A tyrosine and the proline beside it stood on one helix of the target, a bacterial molybdenum cofactor carrier, in a site that also took in two leucines and a rim of charged and polar side chains. The binder was an 84-residue minibinder, and each variant was ranked against the running best. Structures and binding outcomes alike were computed, not measured at the bench.

Target sequence: MRLKKIISGGQTGADQGALDAAIALNIPHGGWIPKGRKTEAGPLPPQYQLQEMPTASYPARTEKNVLDSDGTVIITYGSLAGGSALTRKLARQHGRSCLHIDLYANSIPEAAKAIRKWIGENDISVLNVAGSRESKRPGIQDITHQIIVDVLEKL

Starting binder: KLSNFMIVFKTGVKVGNELIEKYGEEKLDPYEAGDAFRNIDLSRNPSEEEVEKSINEVMKGVKKPVLLEYLELVKEESLIGIRQ

Here is the predicted structure of the unmutated complex.
Amino acid sequence: MRLKKIISGGQTGADQGALDAAIALNIPHGGWIPKGRKTEAGPLPPQYQLQEMPTASYPARTEKNVLDSDGTVIITYGSLAGGSALTRKLARQHGRSCLHIDLYANSIPEAAKAIRKWIGENDISVLNVAGSRESKRPGIQDITHQIIVDVLEKL
Amino acid sequence: KLSNFMIVFKTGVKVGNELIEKYGEEKLDPYEAGDAFRNIDLSRNPSEEEVEKSINEVMKGVKKPVLLEYLELVKEESLIGIRQ
């Protein structure tokens, strides 16, 4: 089994970490980003092939990525709050599969194993990745990159 | 029929887009509007009372007048939508 595509919202941290993994392993990547290619670190660099929403709304972008995927994995340190909680609630409202990975409770190999199991059980072909932004959780972009590489190499 | 959660969500998106169109992104930063909205803590099936209370709680921590306007409109329009 293999993923067809990895998408995210293009934000720093978990979002870009997942896209970095897809690019590194030649898996198609994409997703929806607010009008203006907005991230906390300025406009998203062009190597990330995300499509702009018609508006700058961050919540609308989040909903669109949930709907354009087969399932969403949310990678955080600790419980879901703010934007990560909204993402899970939107997935549930739309009947989309959702997995939360708490990095306080999971090592990189454990996270990757849980994600692979969930992908198989739910027939995920288009994976949406969400989670903490880099400014809130420094290092999470690299950690997410490593997790998703581990997932992809052992599917 | 949209759930109360989805009524609030759609209202938050609509009001945010309308105010950004009205005032421009310099006055209402889309990131700030999205962040204020995401701080509204709602259960999966919130009651009308939970919606009002949760939005009021976020408003207590907000100083910027345009964000208060945003949240007030989200509250007012959400409650109207829920009651219909």

The starting binder, the first running best, met the site with two helices and nearby loops. Its first helix ran from target Gln93 across to Thr55, while its second lay against target Tyr58, Pro59 and Leu86.

Design 1 changed binder Asn17 to Ser and Phe37 to His. Asn17, in the first helix, had hydrogen-bonded to target Thr55, and Phe37, in the second, had rested on target Pro59 and Leu86. Scoring the pair suggested much poorer binding. No reliable pose emerged. A polar ring may have suited that nonpolar patch badly, though neither change was tested alone.

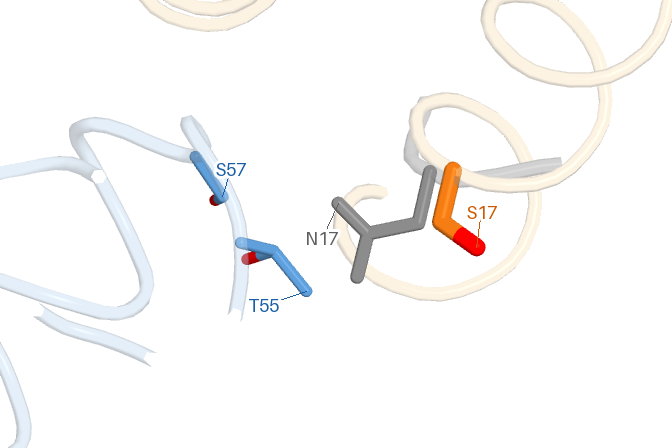
Asn17 to Ser overlaid on the earlier pose, with the old side chain gray, the new one orange, and target Thr55 and Ser57 blue. Only one of the repeated predictions is pictured each time, with dashes for its possible hydrogen bonds; the text follows the consensus of the predictions, so the two can differ.

Design 2 changed two binder loop residues, Ser3 to Thr and Leu42 to Trp. Ser3 had hydrogen-bonded to target Gln93, and the Leu42 backbone to target Lys89. Judged against the running best, the pair conferred greatly diminished predicted binding. The binder could not be placed with confidence, perhaps because the bulky indole disturbed the loop.

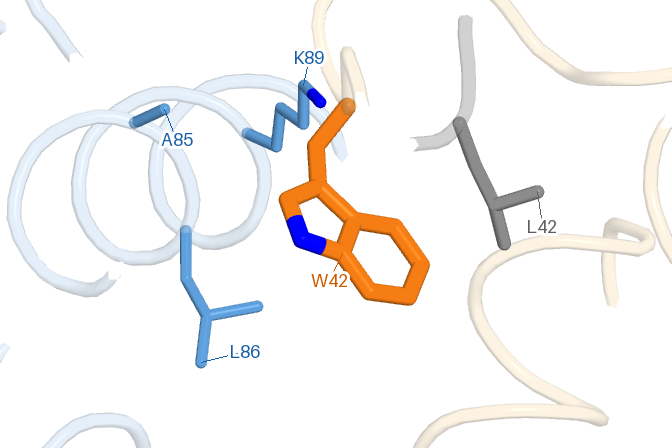
Leu42 to Trp overlaid on the earlier pose, near target Ala85, Leu86 and Lys89.

Design 3 changed Phe5 to Asn and Val13 to Met in the binder's first helix. Phe5 had lain against target Lys89 and Gln93, and Val13 against target Ala60. Binding was evaluated for the pair, which hurt it badly in the prediction. The binder adopted another pose, with Asn5 hydrogen-bonded to target Gln47 and Met13 against target Thr12, Ala41 and Gln141, suggesting that the helix no longer fitted its former seat.

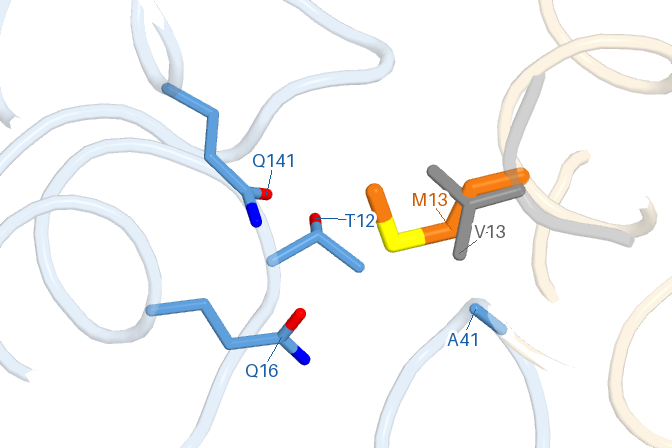
Val13 to Met with the old binder overlaid on the new pose, near target Thr12, Ala41 and Gln141.

Design 4 changed binder Phe5 to Gln and Phe37 to Leu, removing one ring from target Lys89 and Gln93 and another from Pro59 and Leu86. There was reason to expect much weaker binding. The placement was uncertain, plausibly because two broad packing surfaces went at once.

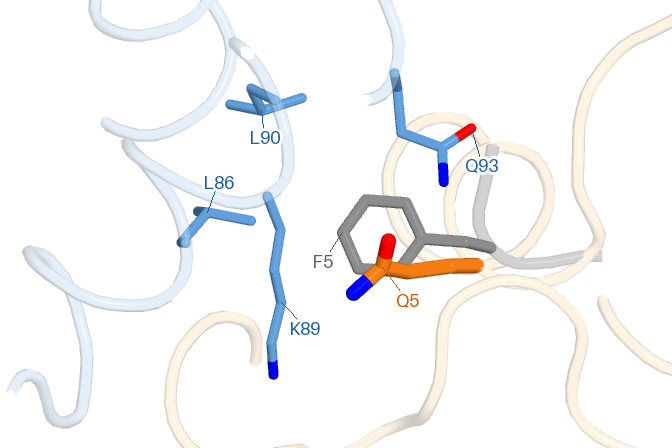
Phe5 to Gln overlaid on the earlier pose, near target Lys89 and Gln93.

Design 5 changed binder Phe9 to Val and Asn17 to His. Phe9, in the first helix, had nestled among target Pro59, Glu63, Leu86 and Leu90, while Asn17 had met target Thr55. The changes made modelled binding far weaker, with no dependable pose. Valine was probably too short to span that patch, although His17 may have contributed.

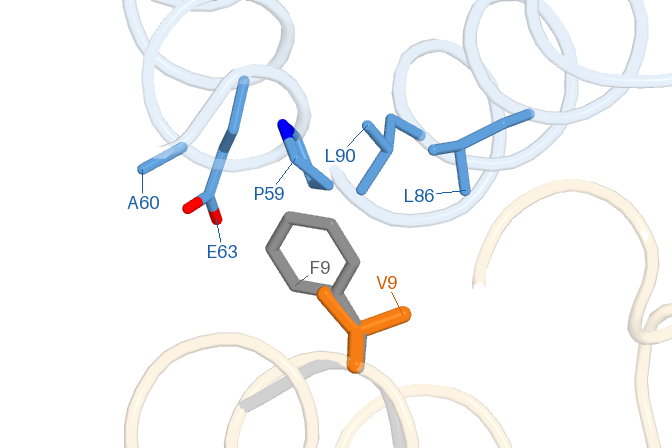
Phe9 to Val overlaid on the earlier pose, near target Pro59, Glu63, Leu86 and Leu90.

Design 6 changed Glu25 to Lys and Leu42 to Tyr, both in binder loops. Glu25 had formed a salt bridge with target Lys38, and the Leu42 backbone had held target Lys89. For predicted binding, the pair was very harmful. No clear pose remained. Putting a positive charge opposite Lys38 was one likely cost, inseparable here from that of the larger loop residue.

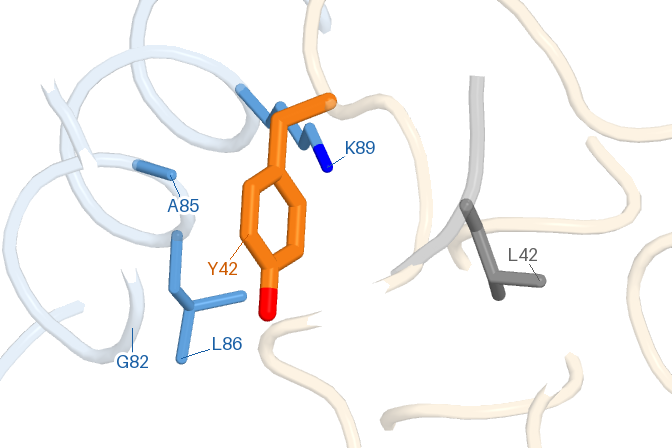
Leu42 to Tyr overlaid on the earlier pose, near target Ala85, Leu86 and Lys89.

Design 7 changed only Tyr31 to Asp, in the binder's second helix. The tyrosine had leaned on target Tyr58 and hydrogen-bonded to target Arg133. Scoring suggested essentially unchanged binding, and the change was not kept. Asp31 still touched Tyr58 and now hydrogen-bonded to it, which may have offset the lost bond. An aromatic ring appeared dispensable here.

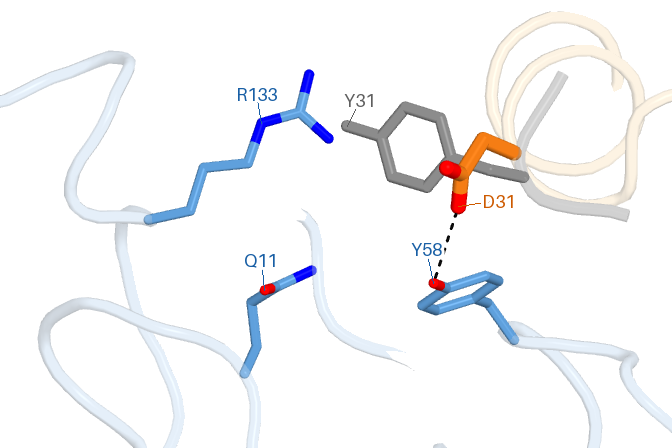
Tyr31 to Asp beside target Gln11, Tyr58 and Arg133.

Design 8 changed binder Phe5 to Tyr and its helix neighbour Met6 to Glu. Both had touched target Gln93, and Phe5 also Lys89. Judged against the running best, the pair conferred sharply reduced computed binding. The pose was unresolved. Added polarity may have been costly where nonpolar groups had sat, but the hydroxyl and the charge were not separated.

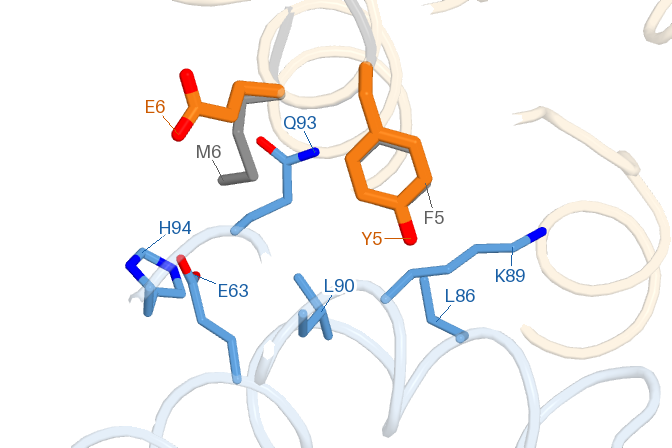
Phe5 to Tyr and Met6 to Glu overlaid on the earlier pose, near target Lys89, Leu90, Gln93 and His94.

Design 9 changed binder Phe5 to Ser and Pro30 to Met. Phe5 had covered target Lys89 and Gln93, and Pro30, in the second helix, had touched target Ala56. The pair was evaluated and predicted to hurt binding severely. No trustworthy placement was found. Serine offered little packing surface, and losing the rigid proline may also have loosened the helix.

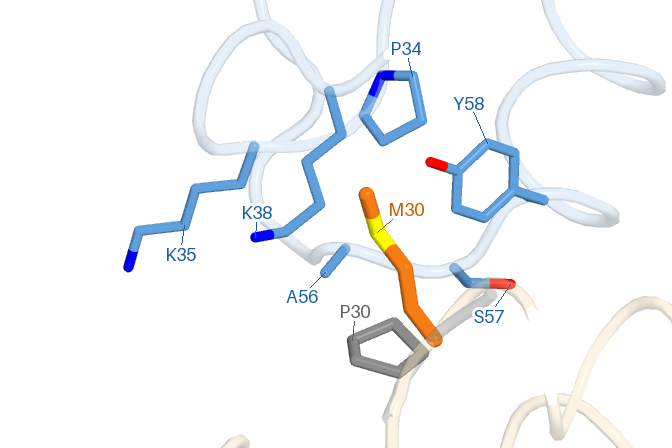
Pro30 to Met overlaid on the earlier pose, near target Lys38, Ala56 and Tyr58.

Design 10 changed Gly34 to Val in the binder's second helix, where the glycine had only grazed target Pro59. There was reason to expect far weaker binding. Val34 pressed against Pro59, and binder Tyr31 gained contacts with target Gln11 and Glu40. However, binder Val13 left target Ala60, binder Pro30 left target Ala56, and binder Asn17 lost its hydrogen bond to target Thr55. The branched side chain seemed to act as a wedge.

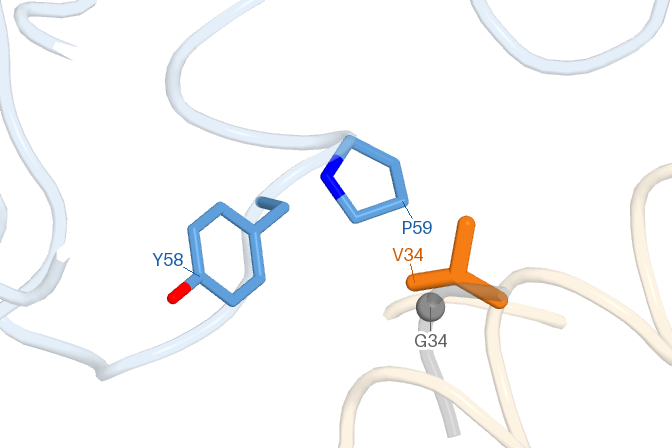
Gly34 to Val beside target Tyr58 and Pro59.

Design 11 changed only binder Phe9 to Gln, replacing the ring among target Pro59, Glu63, Leu86 and Leu90. This made predicted binding much weaker and left no convincing pose. The single change implicated Phe9 directly, presumably because an amide could not replace a ring on this largely hydrophobic surface.

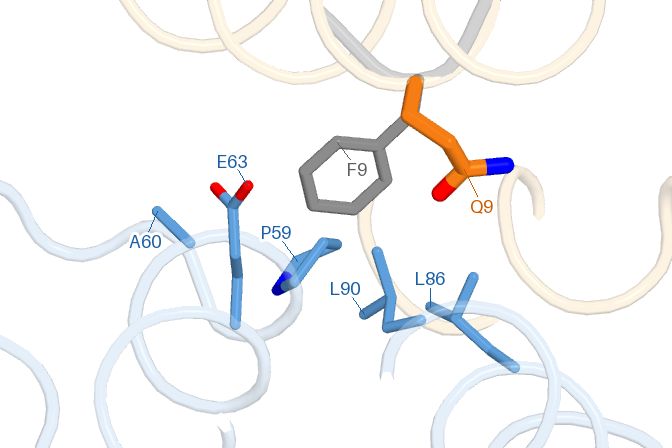
Phe9 to Gln overlaid on the earlier pose, near target Pro59, Glu63, Leu86 and Leu90.

Design 12 changed binder Asn17 to Lys and Arg38 to Gly. Asn17 had bonded to target Thr55, and Arg38, in the second helix, had lain over target Gly82 and Gly83. For predicted binding, the pair was beneficial, and both changes entered the running best. Lys17 made no lasting contact, and Gly38 only brushed target Gly82, Ala85, Leu86 and Lys89. Binder Asp35 and Asn39 gained hydrogen bonds to the target backbone at Gly83 and Gly82, respectively. Target Lys89 bonded to the binder's Ile40 backbone instead of Asp41 and Leu42, and binder Phe37 slipped off target Pro59. Removing a long cation near Lys89 may have eased the approach, though neither change could be credited alone.

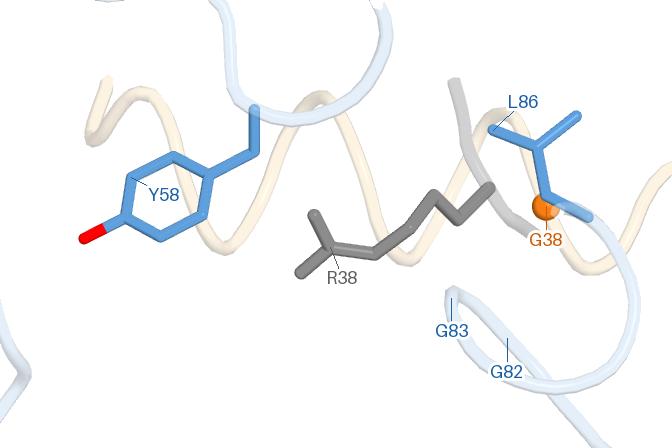
Arg38 to Gly beside target Gly82, Gly83 and Leu86.

Design 13 changed binder Gly38 to Asp and loop residue Asp41 to Lys. Both had lightly touched target Lys89, and Gly38 also Gly82, Ala85 and Leu86. Scoring suggested much poorer binding, and no firm pose emerged. Asp38 may have crowded the target surface, or Lys41 may have repelled Lys89.

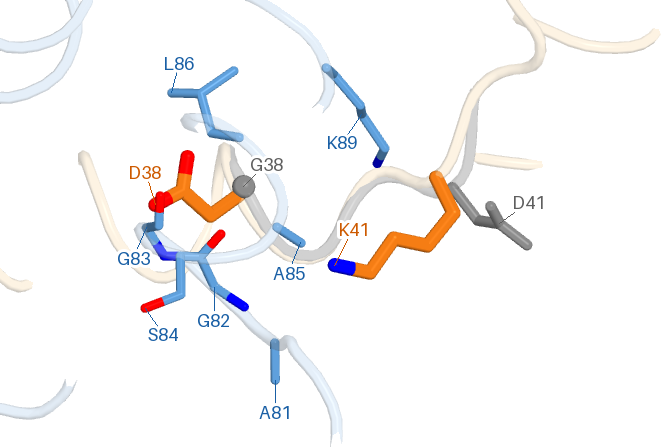
Gly38 to Asp and Asp41 to Lys overlaid on the earlier pose, near target Gly82, Ala85, Leu86 and Lys89.

Design 14 changed binder Pro30 to Phe and Arg44 to Tyr. Pro30 had rested on target Ala56 and Tyr58. Arg44, in a loop, had lain against the like-charged target Arg92 and bonded through its backbone to target Gln93. Judged against the running best, the pair conferred greatly diminished modelled binding. Tyr44 kept the backbone bond and touched both partners, but Phe30 hardly reached its own, and binder Val13 left target Ala60. Poorer seating around position 30 may have outweighed any relief of repulsion.

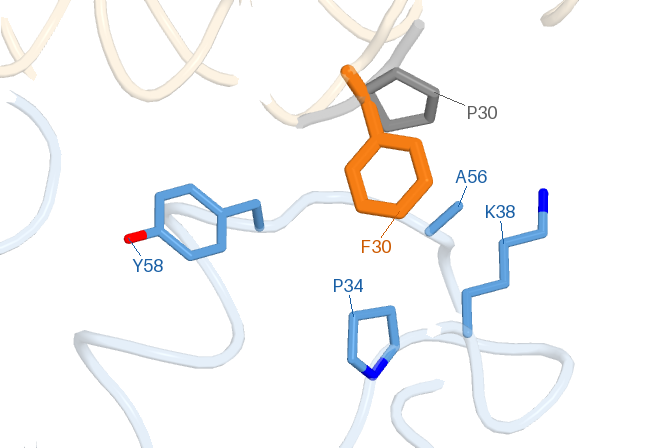
Pro30 to Phe beside target Lys38, Ala56 and Tyr58.

Design 15 changed binder Phe5 to Asp and Glu25 to Gln. Phe5 had still covered target Lys89 and Gln93, and Glu25 had paired with target Lys38. Binding was computed for these changes, which hurt it greatly. The pose was indeterminate, plausibly because both ring packing and a charge pair were removed.

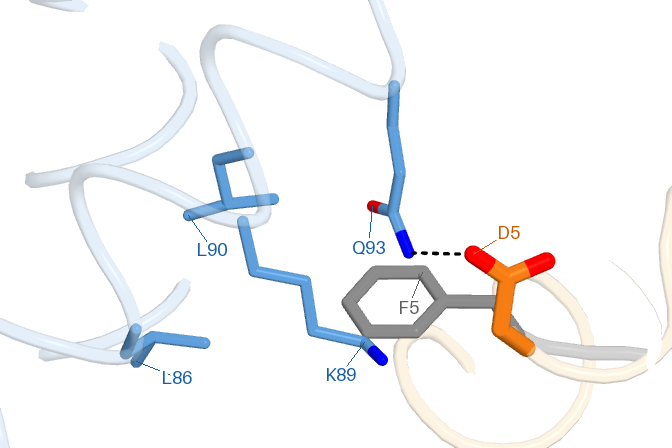
Phe5 to Asp beside target Leu86, Lys89, Leu90 and Gln93.

Design 16 changed binder Phe5 to Glu and Glu25 to Leu, starting from those same contacts. There was reason to expect much weaker binding, and the binder found no assured position. Any attraction between Glu5 and target Lys89 apparently could not make up for the ring and the salt bridge.

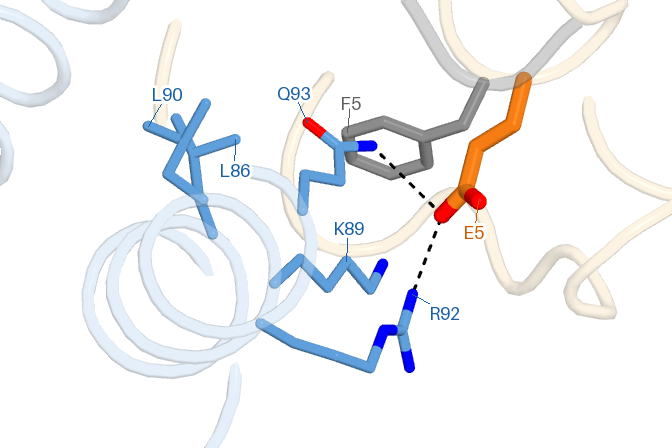
Phe5 to Glu beside target Lys89, Arg92 and Gln93.

Design 17 changed binder Tyr31 to Leu. The tyrosine had lain against target Tyr58 and Arg133, hydrogen-bonding to the latter. The change made predicted binding stronger and was kept. Leu31 fitted against target Glu40, Tyr58 and Arg133, and binder Lys17 reached target Thr55. Binder Asp41 and Leu42 regained their bonds to target Lys89, while the hydrogen bonds that binder Asp35, Asn39 and Ile40 had gained in design 12 disappeared. A compact nonpolar side chain probably fitted here better than tyrosine, whereas aspartate, in the earlier background, had only matched it.

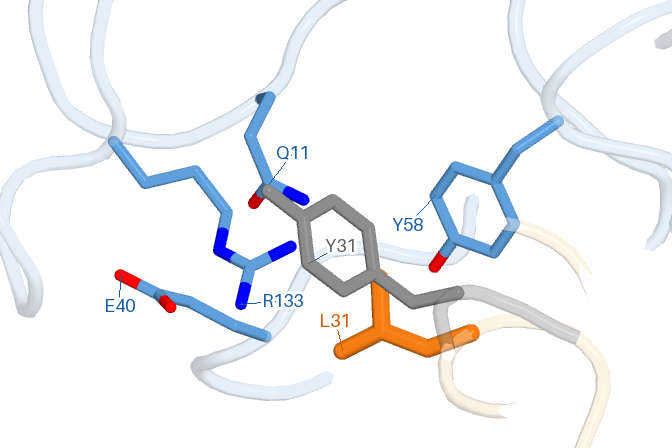
Tyr31 to Leu beside target Glu40, Tyr58 and Arg133.

Design 17 was the best overall, carrying Asn17 to Lys, Tyr31 to Leu and Arg38 to Gly. Its predicted binding was far better than the start's, and its interface was modelled with confidence.

Final binder: KLSNFMIVFKTGVKVGKELIEKYGEEKLDPLEAGDAFGNIDLSRNPSEEEVEKSINEVMKGVKKPVLLEYLELVKEESLIGIRQ

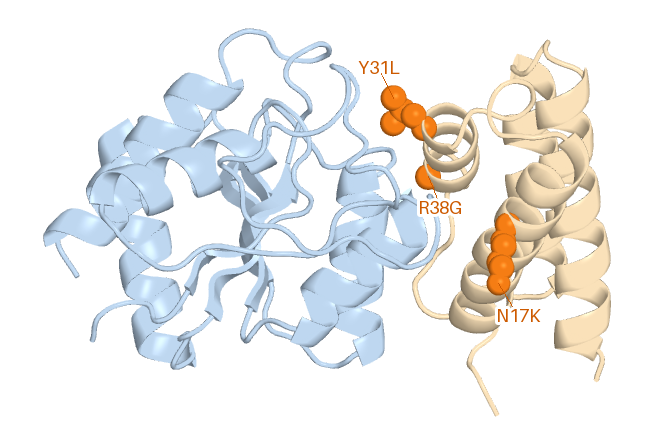
The final complex, with the target pale blue, the binder pale orange, and side chains that differ from the start as orange spheres.

The predictions favored a binder with phenylalanine at position 9, set among target Pro59, Leu86 and Leu90. They also favored keeping binder Phe5 against target Lys89 and Gln93, Phe37 against target Pro59 and Leu86, Pro30 by target Ala56, and an acidic residue at position 25 opposite target Lys38, though that evidence came only from paired changes. Along the binder's second helix they favored modest bulk: leucine at 31, glycine at 34, and glycine at 38, the last introduced together with Lys17 in the first helix. Salt bridges from binder Lys10, Asp35 and Asp41 to target Glu63, Arg133 and Lys89, respectively, rimmed the final model. The predictions disfavored a polar replacement for binder Phe9 and a branched side chain at 34 and, less certainly, polar residues at 5 and large aromatics at 30 or 42.